Researcher: The binder covers a mostly helical surface of the bacterial ferric uptake regulation protein, along with nearby loops and the edge of a strand.

The target sequence is: MANTHVKEMKALKEHLGKHQLKLTRQRELILSAFLRQEHITAEAMYHQLAKSDPHLGLATIYRTLNLFCDAGLAQARHFGSQTQYDNITHKGHHDHLICTGCQKIVEFENEEIERLQEEVASKNKFTITTHRLELYGLCSRCRH

The starting design, a 64-residue minibinder, is: RRPARDMREMEQFFERRYEEFMERLRRKYPGEDGAEADEAIERELERAFERLRREFEERRRRRQ

The two are predicted to dock like this:
């Protein structure tokens, strides 16, 4: 259990060091909780960590989750009134279908979509370093 | 009346303010390096969010 996150902790520490920032105790706490999940909002993180550190504020969580994005450990998604932070450390790349009615998230991977993205980039003389694909709509339950 | 719904409204209200605060703090600490600047920025953000939280809650109570 303690060893499952050593690589991610080291990667975050190296990233922070390049920008002359520190891996504080609060940032370690947030990272440990984040890595146990596939996606989370800042609000949910705040409620989860209240027992572990009741002095941990929402602004610190916002900033730390955005540092994870800069370090390549997380990816932010904006839908409706919320930002969702996806854990991208454990799985291959996943695209998302998001229901605007009930907030259901369906993760998917489609090789043809990936190929078309590369084709567009090549035609425009780009090299893709990362991408996000979010498809917003209504699930079968919500579209009635 | 549900806390999760109130937090969602508060999150949306603060998300735009977060970027505004960060822009101001970047100007206040231009090119400043190290843990001391980082700690100062974090402290200022937390104080700013706490003030906005109180203002947000007062506005909601007024509508009651």
């Amino acid at each position: 259990m303690a060893n499952t996150h050593v690589k991610e902790m080291k990667a975050l520490k190296e990233h922070l060091g390049k920008h002359q920032l520190k891996l504080t105790r609060q940032r370690e706490l947030i990272l440990s909780a984040f890595l146990r999940q596939e996606h989370i909002t800042a609000e949910a993180m705040y409620h989860q960590l209240a027992k572990s550190d009741p002095h941990l504020g929402l602004a610190t969580i916002y900033r730390t989750l955005n540092l994870f994005c800069d370090a390549g450990l997380a990816q932010a998604r904006h839908f409706g009134s919320q930002t969702q932070y996806d854990n991208i450390t454990h799985k291959g790349h996943h695209d998302h279908l998001i229901c605007t009615g009930c907030q259901k998230i369906v993760e998917f991977e489609n090789e043809e979509i990936e190929r078309l993205q590369e084709e567009v980039a090549s035609k425009n003389k780009f090299t893709i370093t990362t991408h996000r694909l979010e498809l917003y709509g209504l699930c079968s339950r919500c579209r009635h | 009346r549900r806390p999760a719904r109130d937090m969602r409204e508060m999150e949306q209200f603060f998300e735009r303010r977060y970027e505004e605060f960060m822009e101001r703090l970047r100007r206040k600490y231009p090119g400043e390096d190290g843990a001391e600047a980082d700690e100062a920025i974090e402290r200022e953000l937390e104080r700013a969010f706490e003030r906005l939280r109180r203002e947000f809650e007062e506005r909601r109570r007024r509508r009651q």

Modeller: All structures and binding effects here are computed predictions, not measurements. Each step mutates the reference, meaning the best binder so far.

Researcher: What happens with E42K and E46Q?

Modeller: The pair is predicted to weaken binding. Binder Glu42 forms salt bridges with target Arg27 and Arg63, and both original glutamates hydrogen-bond to target Thr60. Lysine probably meets repulsion from those arginines, though the variant has no reliable pose to confirm it.

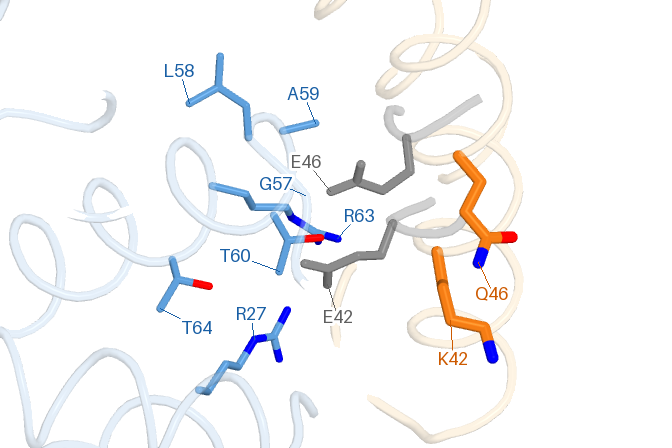
E42K and E46Q near target Arg27, Thr60 and Arg63, with old side chains gray, new ones orange and target residues blue. Throughout, dashed lines are the polar contacts of just the one model drawn; only those that persist from model to model count as bonds in the text.

Researcher: How about R17S with Y18I?

Modeller: That variant is predicted to bind worse. Binder Arg17 has no lasting target contact, while Tyr18 rests against target Arg63. Isoleucine may not reproduce that packing, but the new placement is uncertain and neither mutation can be singled out.

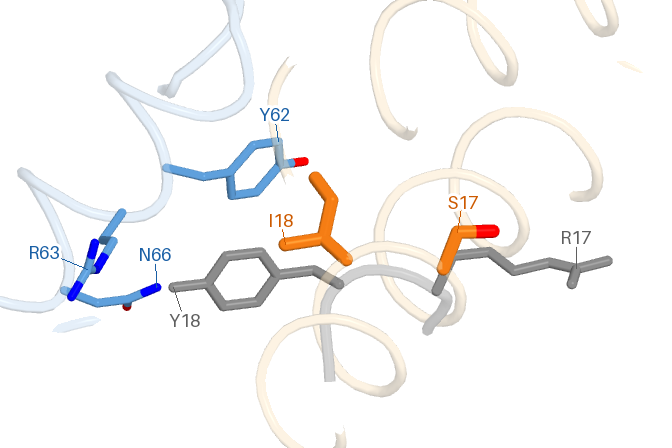
R17S and Y18I with target Tyr62, Arg63 and Asn66.

Researcher: And D33E with E46R?

Modeller: They are expected to reduce affinity. Binder Asp33, in a loop, only grazes target Gln20, whereas Glu46 hydrogen-bonds to target Thr60, including its backbone. Arginine cannot accept hydrogen bonds as a carboxylate does, a plausible cause, although no dependable pose emerges.

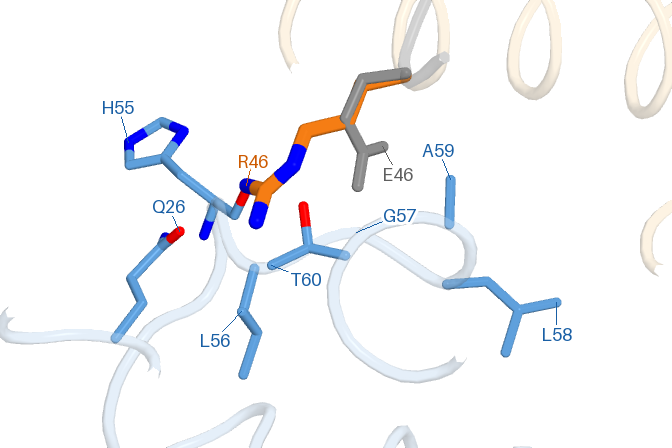
E46R beside target Gly57, Ala59 and Thr60.

Researcher: What do E15R and I41T do?

Modeller: Binding is predicted to weaken. Binder Glu15 hydrogen-bonds to target Thr83, and Ile41 lies against target Arg63. One mutation reverses a charge and the other trims nonpolar surface; with the pose unresolved, either could matter.

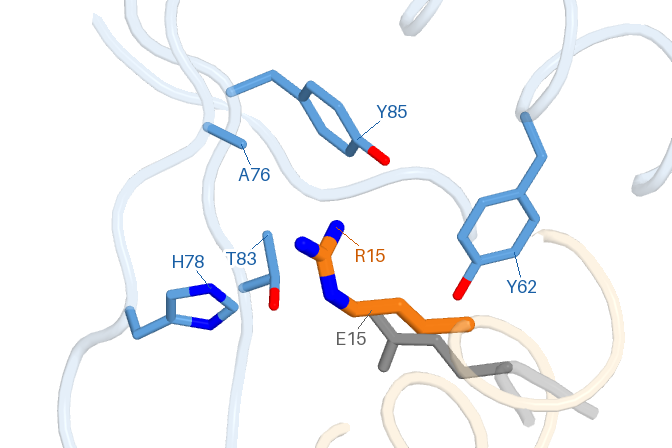
E15R near target Tyr62, His78 and Thr83.

Researcher: Next, Y18Q and D38Q?

Modeller: These are predicted to bind worse. Binder Asp38 pairs with target Arg27 and Arg63, salt bridges that neutral glutamine cannot make, and the ring of binder Tyr18 that meets Arg63 also goes. Those losses are likely causes, but the new contacts cannot be trusted.

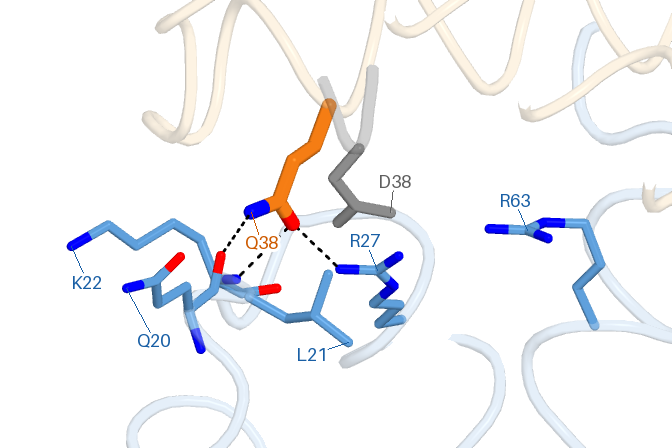
D38Q with target Leu21, Arg27 and Arg63.

Researcher: What about E46D plus F49L?

Modeller: Together they are expected to reduce affinity. Aspartate keeps the charge of binder Glu46 but may fall short of target Thr60, while leucine replaces a ring touching target Leu58, Ala59 and Tyr62. No clear binding arrangement separates the two effects.

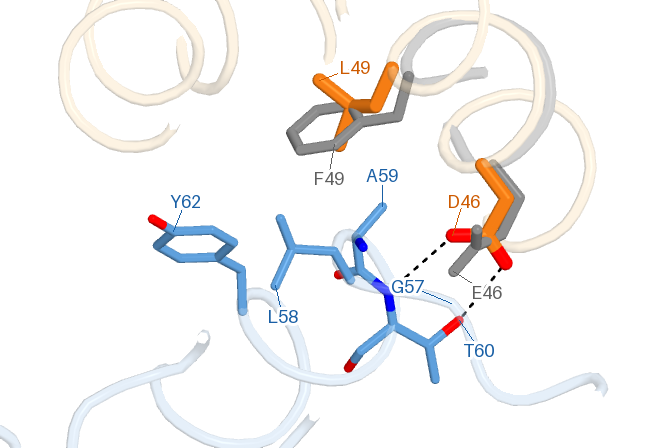
E46D and F49L beside target Leu58, Ala59, Thr60 and Tyr62.

Researcher: How do Q12R and F14L fare?

Modeller: They are predicted to weaken binding, and the pose becomes uncertain. Binder Gln12 sits against target Ser81, and Phe14 just brushes target Leu58. Such modest contacts do not explain the result.

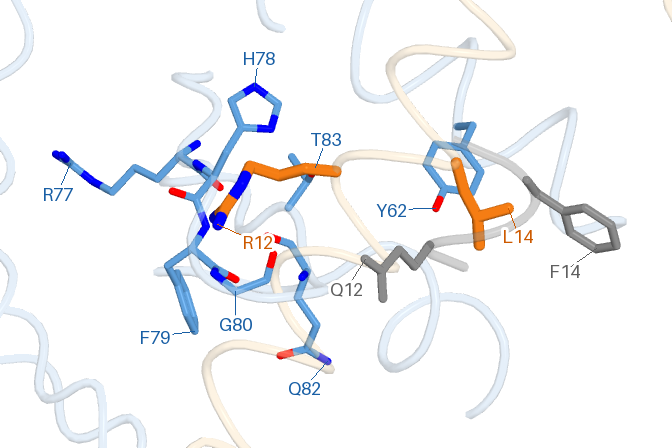
Q12R and F14L near target Tyr62, Gly80 and Gln82.

Researcher: And I41Y with E46N?

Modeller: The variant is predicted to bind worse, with no settled placement. Tyrosine may crowd target Arg63 where binder Ile41 fits, and asparagine offers target Thr60 a shorter, neutral partner. Every replacement of binder Glu46 has accompanied a loss, though always alongside another mutation.

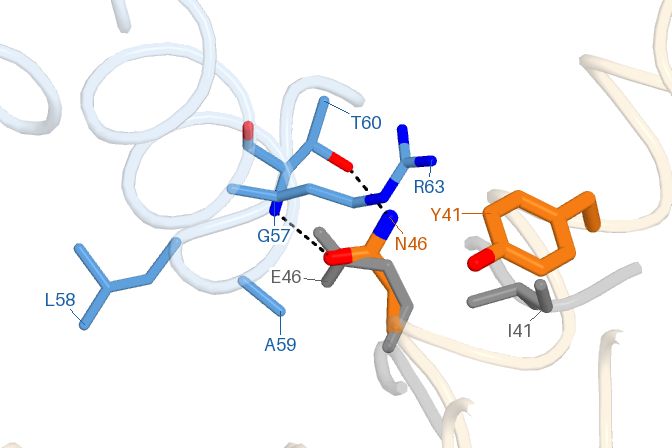
I41Y and E46N with target Ala59, Thr60 and Arg63.

Researcher: What comes of M7I and D38E?

Modeller: Affinity is expected to fall. Binder Met7 touches target Glu43, and Asp38 bridges target Arg27 and Arg63. Glutamate keeps the charge, so length may matter there, but the pose is unreliable and M7I could equally be responsible.

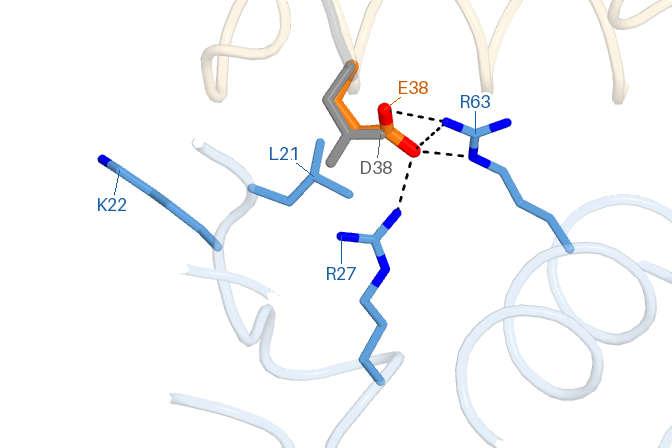
D38E near target Leu21, Arg27 and Arg63.

Researcher: How about F14Y with F49I?

Modeller: This pair is predicted to weaken binding. Binder Phe14, at the edge of target Leu58, gains a hydroxyl, while Phe49 gives way to a beta-branched side chain. Isoleucine might fit target Leu58, Ala59 and Tyr62 poorly, though no convincing pose shows this.

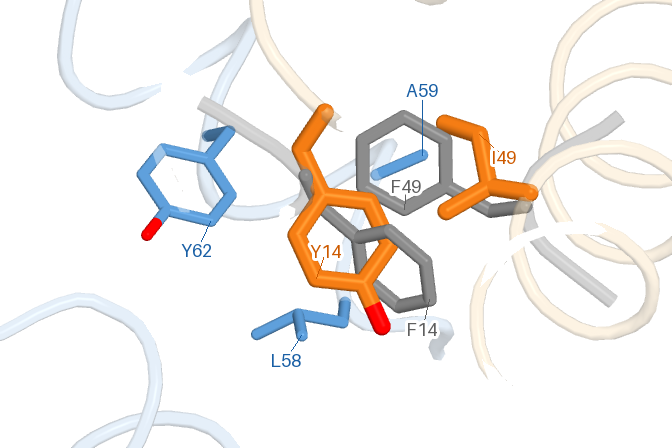
F14Y and F49I beside target Leu58, Ala59 and Tyr62.

Researcher: What do E11F and E15D do?

Modeller: They are predicted to strengthen binding greatly, and become the reference. Binder Glu11 hydrogen-bonds to target Tyr62 but sits near the like charge of target Glu43. Phe11 instead nestles among target Ala42, Glu43, Tyr46, Leu58 and Tyr62. Where binder Glu15 bonds to target Thr83, Asp15 bonds to that residue's backbone and to Tyr62.

The mutations seem complementary: one replaces repulsion with nonpolar packing, and the other takes over the tyrosine hydrogen bond. Elsewhere, binder Tyr18 shifts from target Arg63 to Asn66, and the binder's loop reaches target His19.

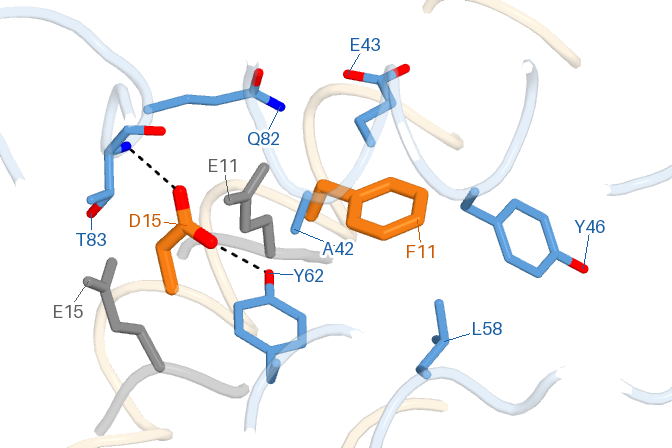
E11F and E15D among target Glu43, Tyr46, Leu58, Tyr62 and Thr83.

Researcher: From there, what about E19P and R26K?

Modeller: That design is predicted to bind far worse and has no credible pose. Binder Glu19 only skims target Asn66, and Arg26 has no consistent contact. Proline lacks the backbone hydrogen a helix needs, so disruption of the first helix is the likeliest explanation.

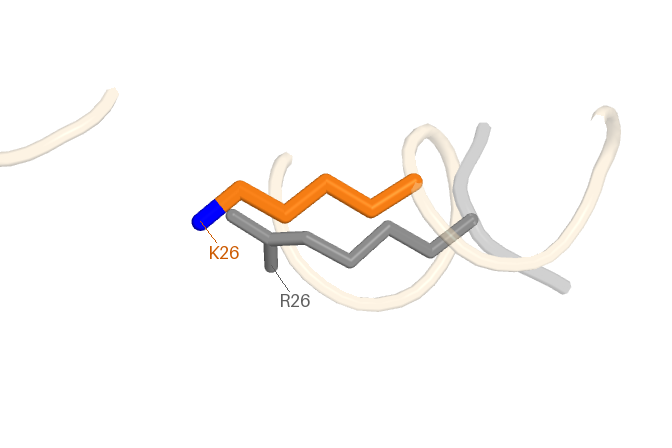
R26K, with no target residue close enough to be drawn.

Researcher: And M10F with M22I?

Modeller: They are expected to reduce affinity. Binder Phe10 makes a faint contact with target Leu58 that Met10 lacks, and Ile22 grazes target Arg63 as Met22 does. Binder Phe11 loses target Ala42, while Asp15 gains a hydrogen bond to target Thr83. These small shifts leave the loss unexplained.

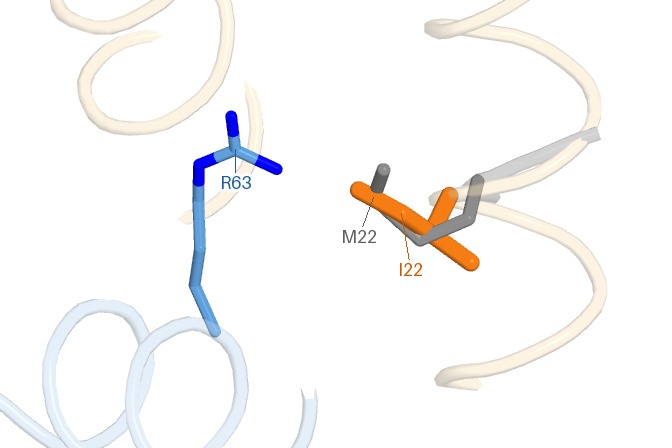
M22I beside target Arg63.

Researcher: What happens with M7E and Y18I?

Modeller: Binding is predicted to strengthen, and both carry forward. Binder Met7 only skirts target Glu43, Tyr46 and His47, whereas Glu7 hydrogen-bonds to His47. Ile18 keeps the tyrosine's contact with target Tyr62 but gives up Asn66, which binder Met22 now meets. Binder Asp15 also gains contact with target Thr83. Y18I accompanied a loss earlier, so its effect may depend on the surrounding residues, or its partner mutations may decide the outcomes.

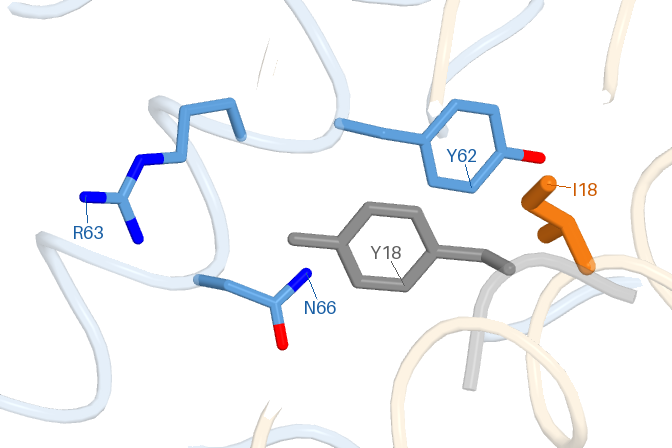
Y18I near target Tyr62, Arg63 and Asn66.

Researcher: How do F14V and F49L fare?

Modeller: The pair is predicted to bind better and becomes the reference. Binder Val14 gives up the phenylalanine's contact with target Leu58, while Leu49 retains target Leu58, Ala59 and Tyr62. Binder Glu42 gains target Ala59, though binder Arg8 loses a salt bridge to target Glu43. Smaller side chains may let the helices settle better, but the contacts offer no clear explanation. The earlier loss with F49L may reflect E46D or the different background.

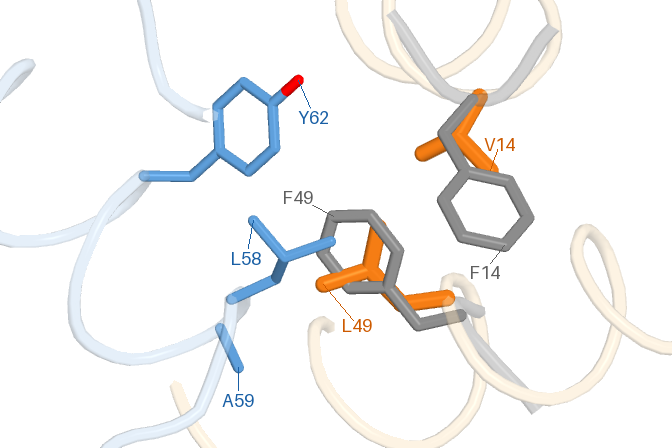
F14V and F49L with target Leu58, Ala59 and Tyr62.

Researcher: And M22I with R26K?

Modeller: Predicted binding is essentially unchanged, so the reference stays. Binder Met22 lies against target Tyr62 and Asn66, and Arg26 hydrogen-bonds to Asn66; their replacements make only glancing contact, suggesting these interactions are dispensable. R26K's presence here also supports proline as the cause of the earlier large loss.

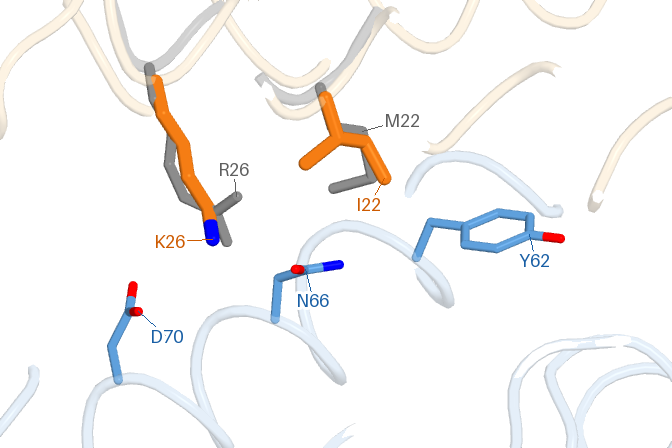
M22I and R26K near target Tyr62, Asn66 and Asp70.

Researcher: Which design is best overall?

Modeller: The one carrying M7E, E11F, F14V, E15D, Y18I and F49L. It is predicted to bind far better than the start, with a confidently modelled interface.

Its sequence is: RRPARDEREMFQFVDRRIEEFMERLRRKYPGEDGAEADEAIERELERALERLRREFEERRRRRQ

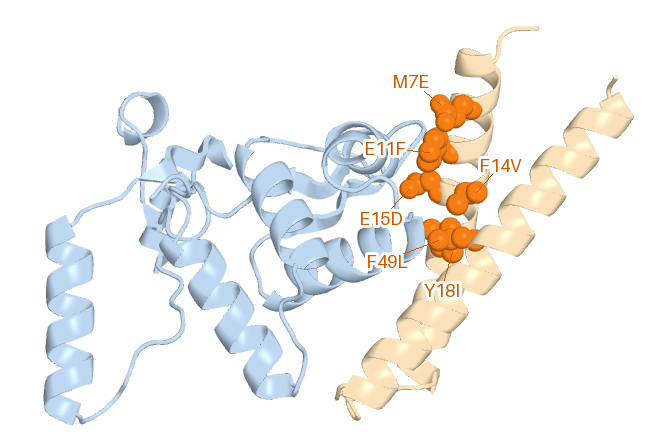
The final complex, with the target pale blue, the binder pale orange and side chains that differ from the start as orange spheres.

Researcher: What does this target want from a binder?

Modeller: The predictions favor nonpolar packing beside well-placed acids. On the first helix, that means an aromatic residue at binder position 11 against target Glu43, Tyr46 and Leu58, and a short acid at 15 bonding to target Tyr62 and Thr83. Aliphatic residues at binder positions 18 and 49 also cover Tyr62.

On the second helix, they favor keeping binder Asp38 for target Arg27 and Arg63, Glu42 for target Thr60, and nonpolar Ile41 and Leu45 against Arg63. Binder Glu46 also seems worth keeping, although it makes no clear contact in the final model.

They disfavor an acid at binder position 11, removing the negative charges facing the target's arginines, and proline within the first helix. Since every mutation comes paired, these preferences remain inferences.